# Side-chain swaps in a minibinder against a CASTOR ACT domain-containing protein

A loop phenylalanine of the target, a CASTOR ACT domain-containing protein, rested against the sheet of a 92-residue minibinder. All structures and binding effects described here were inferred by computation, and none was observed experimentally.

Target sequence: MELKKLNLDLTVCKVANIQAIDLTKDFYFIGKTDEEISLVCKTEDTPSETTEREDGWRGFRIQGVLDFSLIGILSKISGILADHKIGIFAVSTFNTDYILVKSENFDRAMDVLSKEGYTVL

Starting binder: SNAFGFSLLRAKEEVDEDGNTLNLALYRNKDDTYRVFAYFTPAGASEETNAGYNVAQNLKDKSPAEQAAAVDEMIADAKEILELIREQLAAQ

Computed backbone of the complex, before any changes:
């Protein structure tokens, strides 16, 4: 199982409306529910108007296809990291899952997962 | 389905005249939470380029006809976001 590291400094934030987000940027995930609009983006791309903002995230993605082969992979990875007291923020996309951790935990998270048999690229 | 228990119900991929790839997928969870993912990949983009959008709604208290209508609205919303992305990129 291959995990691809993102070479990005990421921010998790909330915005009041979609118009606050520059949709021309090259990396972001927008999640909308009846309660909120959340945004994951590069820290340098964070909208000027956010209702909540948390910088200092780094991440990796699961290399794979969107099908039954991904069943339980996120749960297993999150469990491994939780056993080492590493909290995550997960983003599911059409193609795969992205997993974010606080920057201070990133190198340790990669080391832990590598020792569990994941190939970290 | 993925770790969240969602089952894929529908997926569609379109490549437009400019070579942009637009993906849309509909998922359903056992608790009748529906989720629409939309994904825009500009022509020539690297594998780290991601413009993703999703919308989710729990529909367990709706009739089948109401569920279908709500899903159509969620899909329409996701398509509108994909068009906004395309329009803003074209205006650059």
């Amino acid at each position: 199982m291959e995990l691809k590291k993102l070479n990005l400094d990421l921010t998790v934030c909330k915005v009041a409306n979609i118009q606050a987000i520059d949709l021309t940027k090259d990396f972001y995930f927008i999640g909308k529910t009846d309660e909120e609009i959340s945004l994951v983006c590069k820290t340098e791309d964070t909208p000027s108007e956010t209702t909540e903002r948390e910088d200092g995230w780094r991440g990796f993605r699961i290399q794979g296809v969107l099908d039954f082969s991904l069943i339980g992979i996120l749960s297993k990875i999150s469990g491994i990291l939780a056993d080492h007291k590493i909290g995550i923020f997960a983003v599911s996309t059409f193609n795969t899952d992205y997993i974010l951790v606080k920057s201070e935990n990133f190198d340790r998270a990669m080391d832990v997962l590598s020792k569990e048999g994941y190939t970290v690229l | 389905s993925n770790a969240f228990g969602f089952s894929l119900l529908r997926a569609k991929e379109e490549v437009d005249e400019d070579g942009n790839t637009l993906n849309l997928a509909l998922y359903r969870n056992k608790d009748d939470t529906y989720r629409v993912f939309a994904y825009f990949t500009p022509a020539g983009a690297s594998e780290e380029t991601n413009a993703g959008y999703n919308v989710a709604q729990n529909l367990k208290d709706k009739s089948p006809a109401e569920q279908a209508a709500a899903v159509d609205e969620m899909i329409a919303d996701a398509k509108e976001i994909l068009e906004l992305i395309r329009e803003q990129l074209a205006a650059q």

That residue, target Phe94, lay on binder Ala11 and Ala25. The binder's fourth strand paired with the target backbone from Asp26 to Lys32, while its helix covered target Ile18, Leu23 and Thr24. Each variant was built from and compared with the incumbent, the best design up to that point.

## Asn50 to Trp

Swapping Asn50 to Trp in the binder's fourth strand was predicted to weaken binding. Asparagine had lain against target Phe27 and Phe29 and hydrogen-bonded to Tyr98. The variant could not be placed reliably, perhaps because the indole was too bulky.

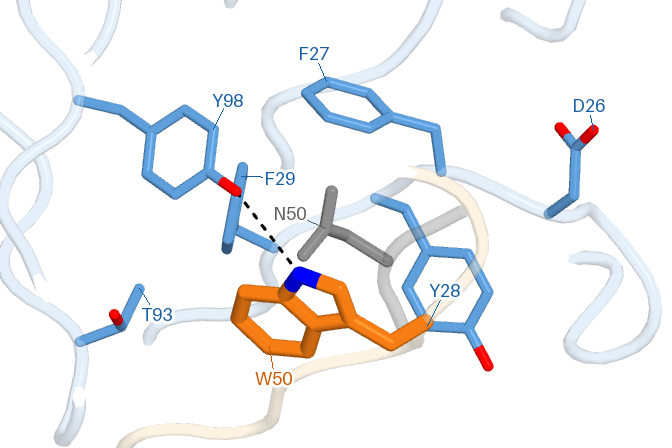
Asn50 to Trp near target Phe27, Phe29 and Tyr98, with the old side chain gray, the new one orange and target residues blue. Only one of the repeated predictions is pictured each time, with dashes for its possible hydrogen bonds; the discussion ignores those that don't recur across predictions.

## Leu24 to Ile and Ile85 to Val

The variant combining Leu24 to Ile and Ile85 to Val ranked lower. Second-strand Leu24 had made no consistent target contact, whereas helical Ile85 had touched target Leu23. No dependable complex emerged to separate their effects.

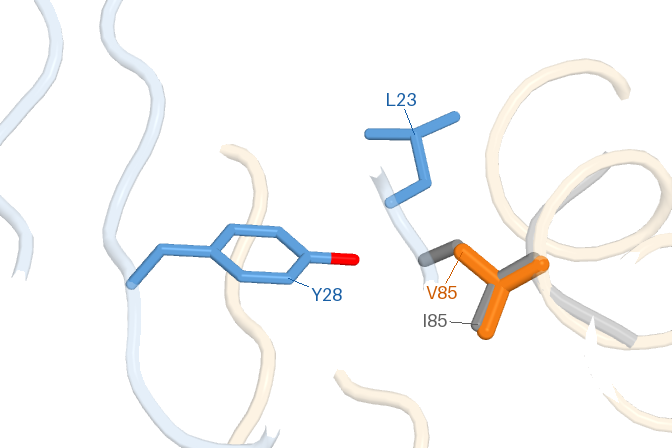
Ile85 to Val beside target Leu23 and Tyr28.

## Asn50 to Leu

Asn50 to Leu was predicted to strengthen binding greatly and gave the new incumbent. Leucine kept the backbone hydrogen bonds to target Asp26 and Tyr28 and nestled against Phe27, Tyr28, Thr93 and Tyr98. This largely aromatic pocket apparently preferred a medium-sized hydrophobic group to the amide and its bond with Tyr98.

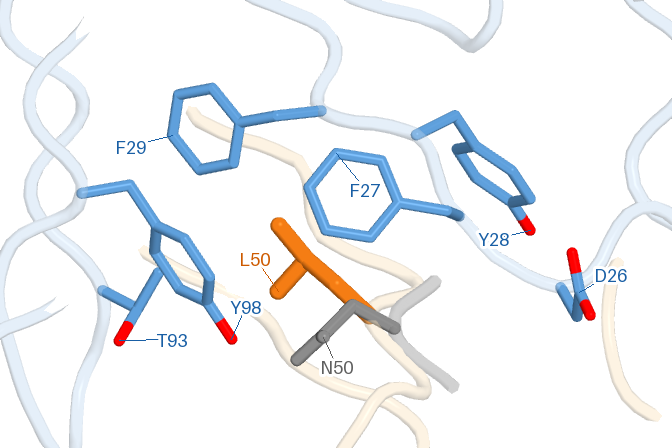
Asn50 to Leu among target Phe27, Tyr28, Thr93 and Tyr98.

## Asn23 to Trp, Glu48 to Met and Thr49 to Asn

Together, Asn23 to Trp, Glu48 to Met and Thr49 to Asn ranked far worse. Loop positions 48 and 49 only grazed the target before and after. Second-strand position 23 still met target Phe94, but binder Ala11 lost that contact and binder Tyr27 gained it, suggesting that tryptophan displaced the ring.

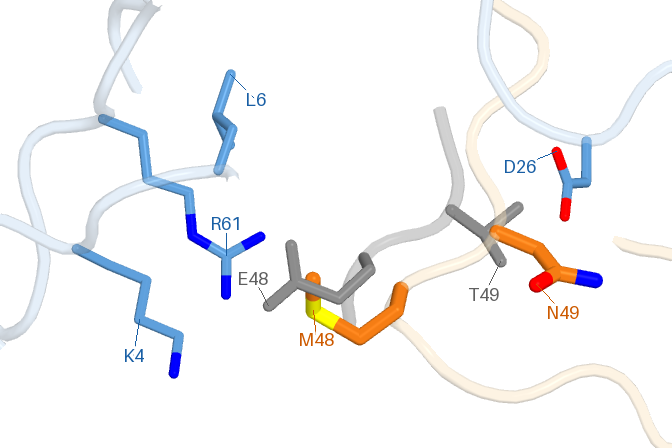
Glu48 to Met and Thr49 to Asn near target Lys4, Asp26 and Arg61.

## Phe37 to Gln, Tyr39 to Phe and Val55 to Tyr

The combination of Phe37 to Gln, Tyr39 to Phe and Val55 to Tyr ranked higher and was carried forward. On the third strand, Gln37 replaced packing against target Phe29 and Ser92 with hydrogen bonds to the Ser92 and Phe94 backbone. Phe39 kept the ring contacts but lost a bond to Ser92. On the fourth strand, Tyr55 reached target Thr33 as well as Lys32. Satisfying the target's backbone may have helped, although no swap was tested alone.

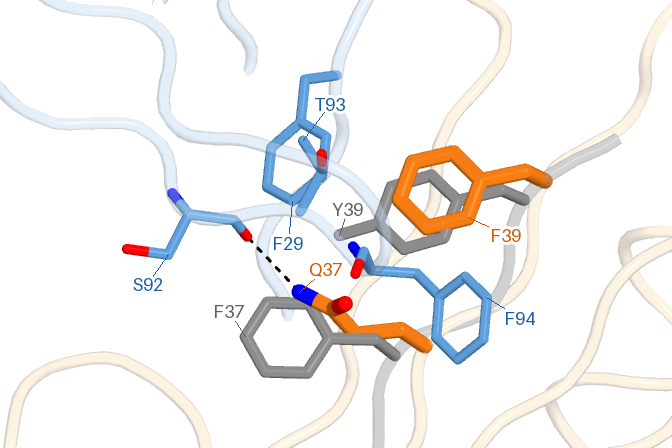
Tyr39 to Phe and Phe37 to Gln beside target Phe29, Ser92, Thr93 and Phe94.

## Asn23 to Ile and Asn54 to Gln

Asn23 to Ile with Asn54 to Gln was computed to be favorable, and both entered the incumbent. Isoleucine pressed against target Phe94, which asparagine had only brushed in the previous incumbent. Gln54 preserved the contact with target Phe29 and the backbone bonds to Ile30 and Lys32. Better burial of Phe94 was a plausible but unisolated cause.

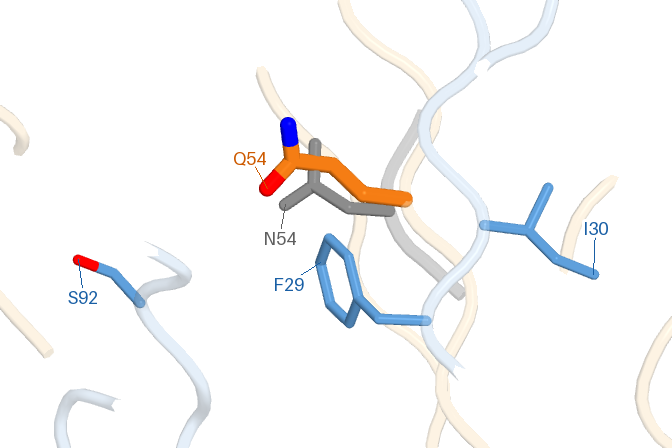
Asn54 to Gln near target Phe29, Ile30 and Ser92.

## Gln57 to Leu and Leu89 to Lys

Gln57 to Leu plus Leu89 to Lys ranked about level, so the incumbent stayed. Position 57 still touched target Asp34. In the helix, Lys89 traded packing on target Thr24 for bonds to the Thr24 and Lys25 backbone, while binder Gln88 lost its bond to target Leu23. Gains and losses may have canceled.

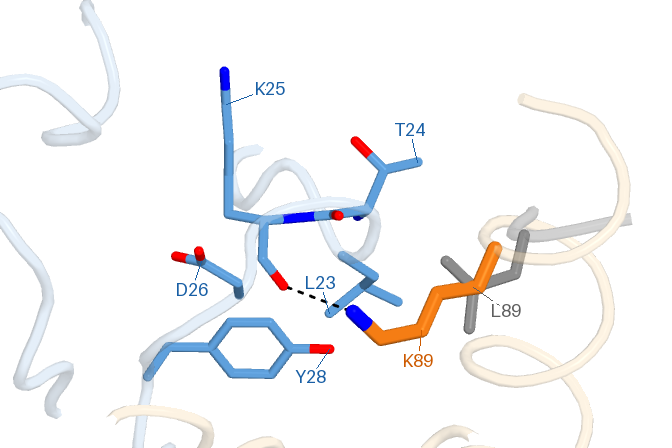
Leu89 to Lys beside target Leu23, Thr24 and Lys25.

## Gly52 to Tyr and Tyr53 to Trp

Pairing Gly52 to Tyr with Tyr53 to Trp was predicted to weaken binding sharply. Tyr52 retained its strand pairing and reached target Phe29, Val91 and Thr93, but binder Phe39 and Gln54 lost their hold on Phe29. Trp53 kept target Ile30 and lost Lys32. The added ring at 52 seemed to disrupt existing packing.

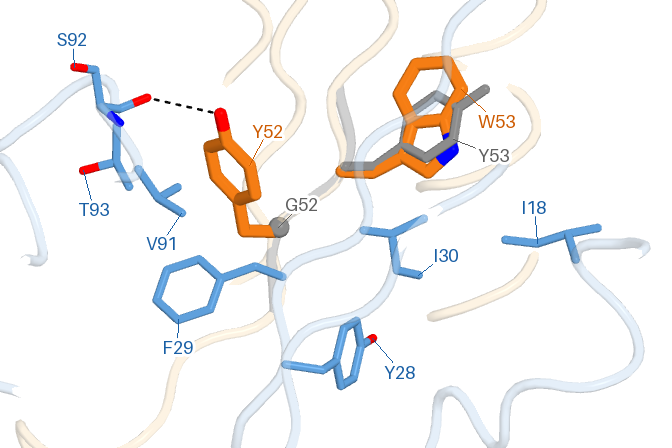
Gly52 to Tyr and Tyr53 to Trp among target Phe29, Ile30, Val91 and Thr93.

## Ala51 to Asn

Ala51 to Asn left predicted binding essentially unchanged and was not kept. Asparagine maintained this fourth-strand contact with target Tyr28 and added hydrogen bonds to that residue and the Lys25 backbone. Such bonds may only have repaid the cost of shedding water.

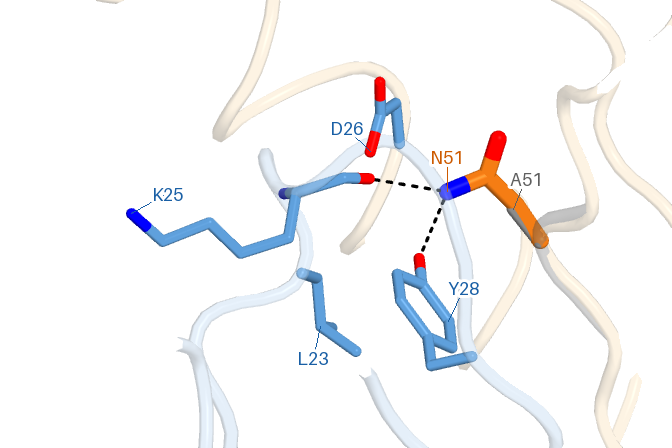
Ala51 to Asn near target Lys25 and Tyr28.

## Leu89 to Asn

The helix swap Leu89 to Asn was computed to be neutral, and leucine remained. Packing against target Thr24 gave way to a bond with the Leu23 backbone, which binder Gln88 lost. One polar partner appeared simply to replace another.

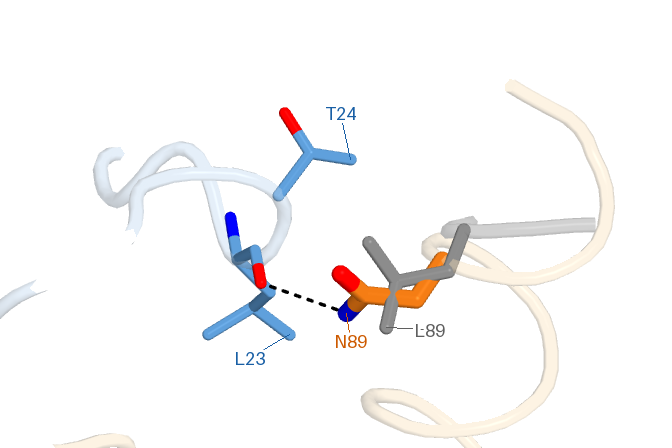
Leu89 to Asn beside target Leu23 and Thr24.

## Ser1 to Thr and Gly52 to Tyr

With Ser1 to Thr and Gly52 to Tyr, the design ranked worse. The binder's first residue lost its hydrogen bonds to target Thr93 and Asp97. Tyr52 again contacted target Phe29 while binder Phe39 lost it. That recurrence cast suspicion on the tyrosine, though it was never tested alone.

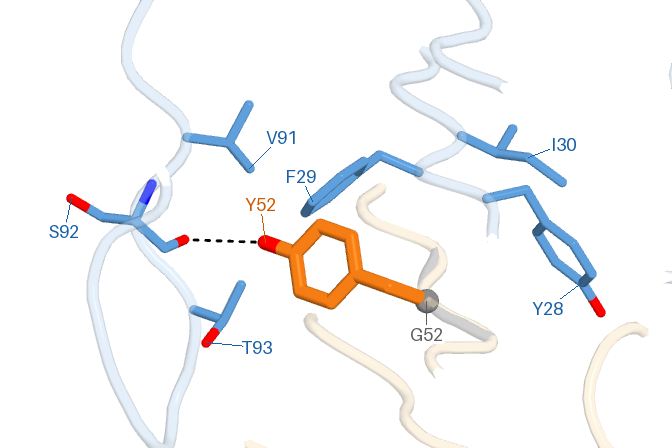
Gly52 to Tyr among target Phe29, Val91, Ser92 and Thr93.

## Ala25 to Asp and Tyr53 to Glu

Ala25 to Asp with Tyr53 to Glu was computed to be strongly unfavorable. Ala25 had supported target Phe94, and Tyr53 had covered target Ile30 and Lys32. The variant's placement was uncertain, but burying carboxylates against hydrophobic groups would probably have been costly.

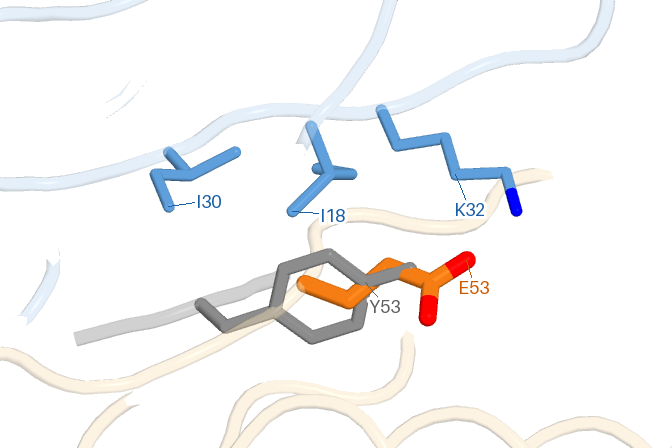
Tyr53 to Glu, overlaid on the earlier design's pose, near target Ile18, Ile30 and Lys32.

## Ser7 to Glu, Ala51 to Asn and Gln54 to Glu

A variant carrying Ser7 to Glu, Ala51 to Asn and Gln54 to Glu ranked alongside the incumbent and was set aside. First-strand position 7 still had no lasting target contact, and Asn51 repeated its added bonds. Glu54 kept the strand pairing and the contact with target Phe29, consistent with its glutamine-like shape.

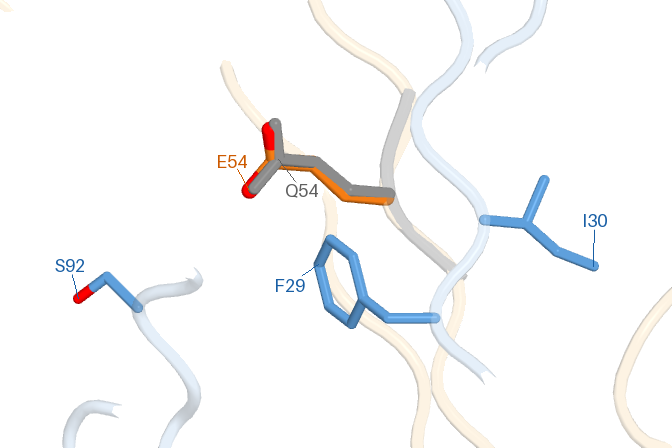
Gln54 to Glu near target Phe29, Ile30 and Ser92.

## Ala51 to Asn and Gln57 to Pro

No clear change in binding was predicted for Ala51 to Asn with Gln57 to Pro, and neither was retained. Asn51 again bonded to target Lys25 and Tyr28. Proline scarcely reached target Asp34, which lost a hydrogen bond from binder Tyr55 but gained a possibly compensating one from the Asn58 backbone.

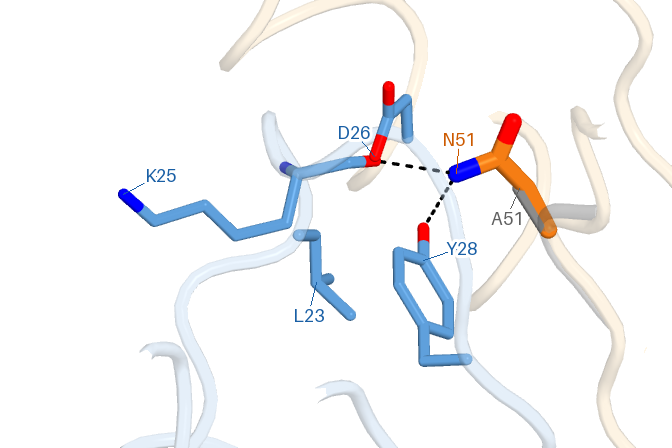
Ala51 to Asn beside target Lys25, Asp26 and Tyr28.

## Glu48 to Tyr, Gly52 to Ile and Ala56 to Ser

Combining Glu48 to Tyr, Gly52 to Ile and Ala56 to Ser ranked far lower. Glu48 had formed a salt bridge with target Arg61, and the other two had paired with the target strand. No trustworthy pose was obtained, so crowding at 52 and loss of the charge pair remained conjectures.

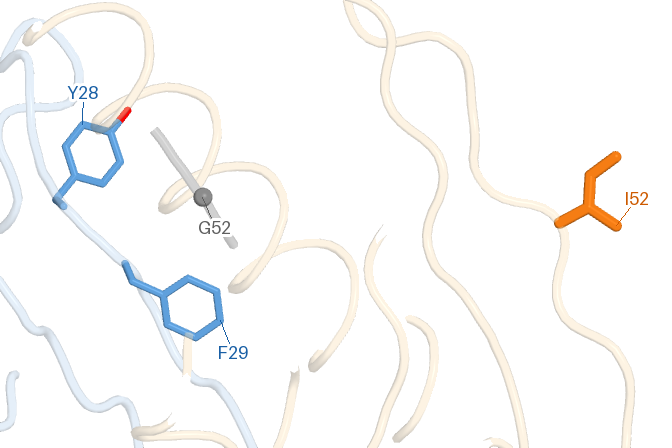
Gly52 to Ile, overlaid on the earlier design's pose, beside target Tyr28 and Phe29.

## Tyr55 to Leu and Ala56 to Val

Tyr55 to Leu and Ala56 to Val were computed to be neutral together, leaving the incumbent in place. Leucine still lay on target Lys32 but gave up Thr33 and Asp34, while valine kept the backbone pairing with Lys32. The tyrosine's extra contacts thus seemed dispensable.

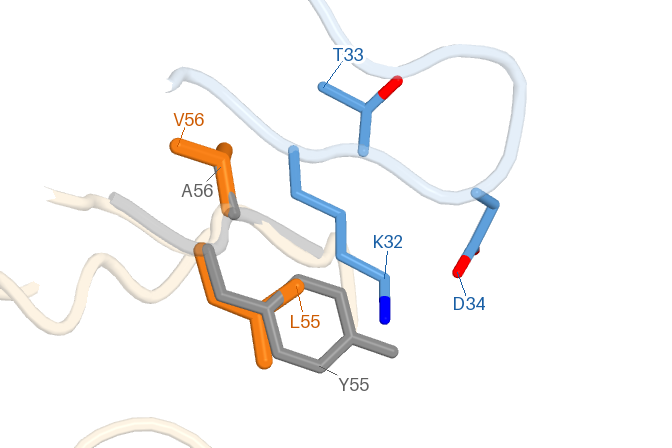
Tyr55 to Leu and Ala56 to Val along target Lys32, Thr33 and Asp34.

## Phe4 to Ala and Ile85 to Lys

Phe4 to Ala with Ile85 to Lys ranked about the same and was not adopted. Loop position 4 lost its contact with target Leu74. Lys85 stayed against target Leu23, presumably through its aliphatic stem, and added bonds to the Leu23 and Lys25 backbone that may have offset the loss.

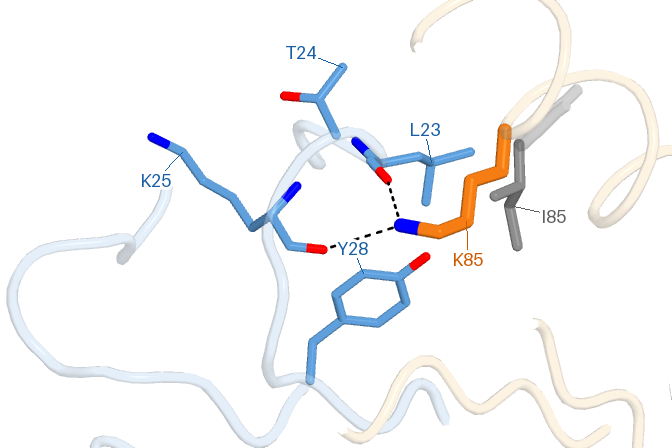
Ile85 to Lys near target Leu23, Thr24 and Lys25.

## The final design and what the target wants

The best design ranked far better than the start. It carried Asn23 to Ile, Phe37 to Gln, Tyr39 to Phe, Asn50 to Leu, Asn54 to Gln and Val55 to Tyr, and its interface was predicted with confidence.

Final binder: SNAFGFSLLRAKEEVDEDGNTLILALYRNKDDTYRVQAFFTPAGASEETLAGYQYAQNLKDKSPAEQAAAVDEMIADAKEILELIREQLAAQ

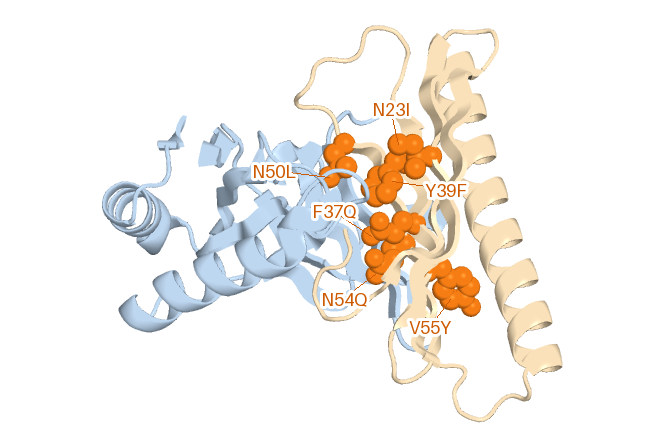
The final complex, with the target pale blue, the binder pale orange and side chains that differ from the start as orange spheres.

The predictions favored a binder strand that paired with target Asp26 to Lys32 through positions 50, 52, 54 and 56. Leucine at 50, the only swap to improve the ranking on its own, suited the aromatic pocket. Glycine at 52 appeared to leave room for binder Phe39 to meet target Phe29, and Tyr53 covered target Ile30 and Lys32. Around target Phe94, the preferred surface was aliphatic, formed by binder Leu8, Ala11, Ile23 and Ala25, with Gln37 bonding to the nearby backbone. The helix rested on target Ile18, Leu23 and Thr24 and tolerated lysine at 85 and polar residues at 89.

The predictions disfavored tryptophan at binder position 50 and, on the evidence of combined swaps only, tryptophan at 23, bulk at 52 and acidic residues at 25 and 53. Extra hydrogen bonds from positions 51, 85 and 89 came with no clear computed gain.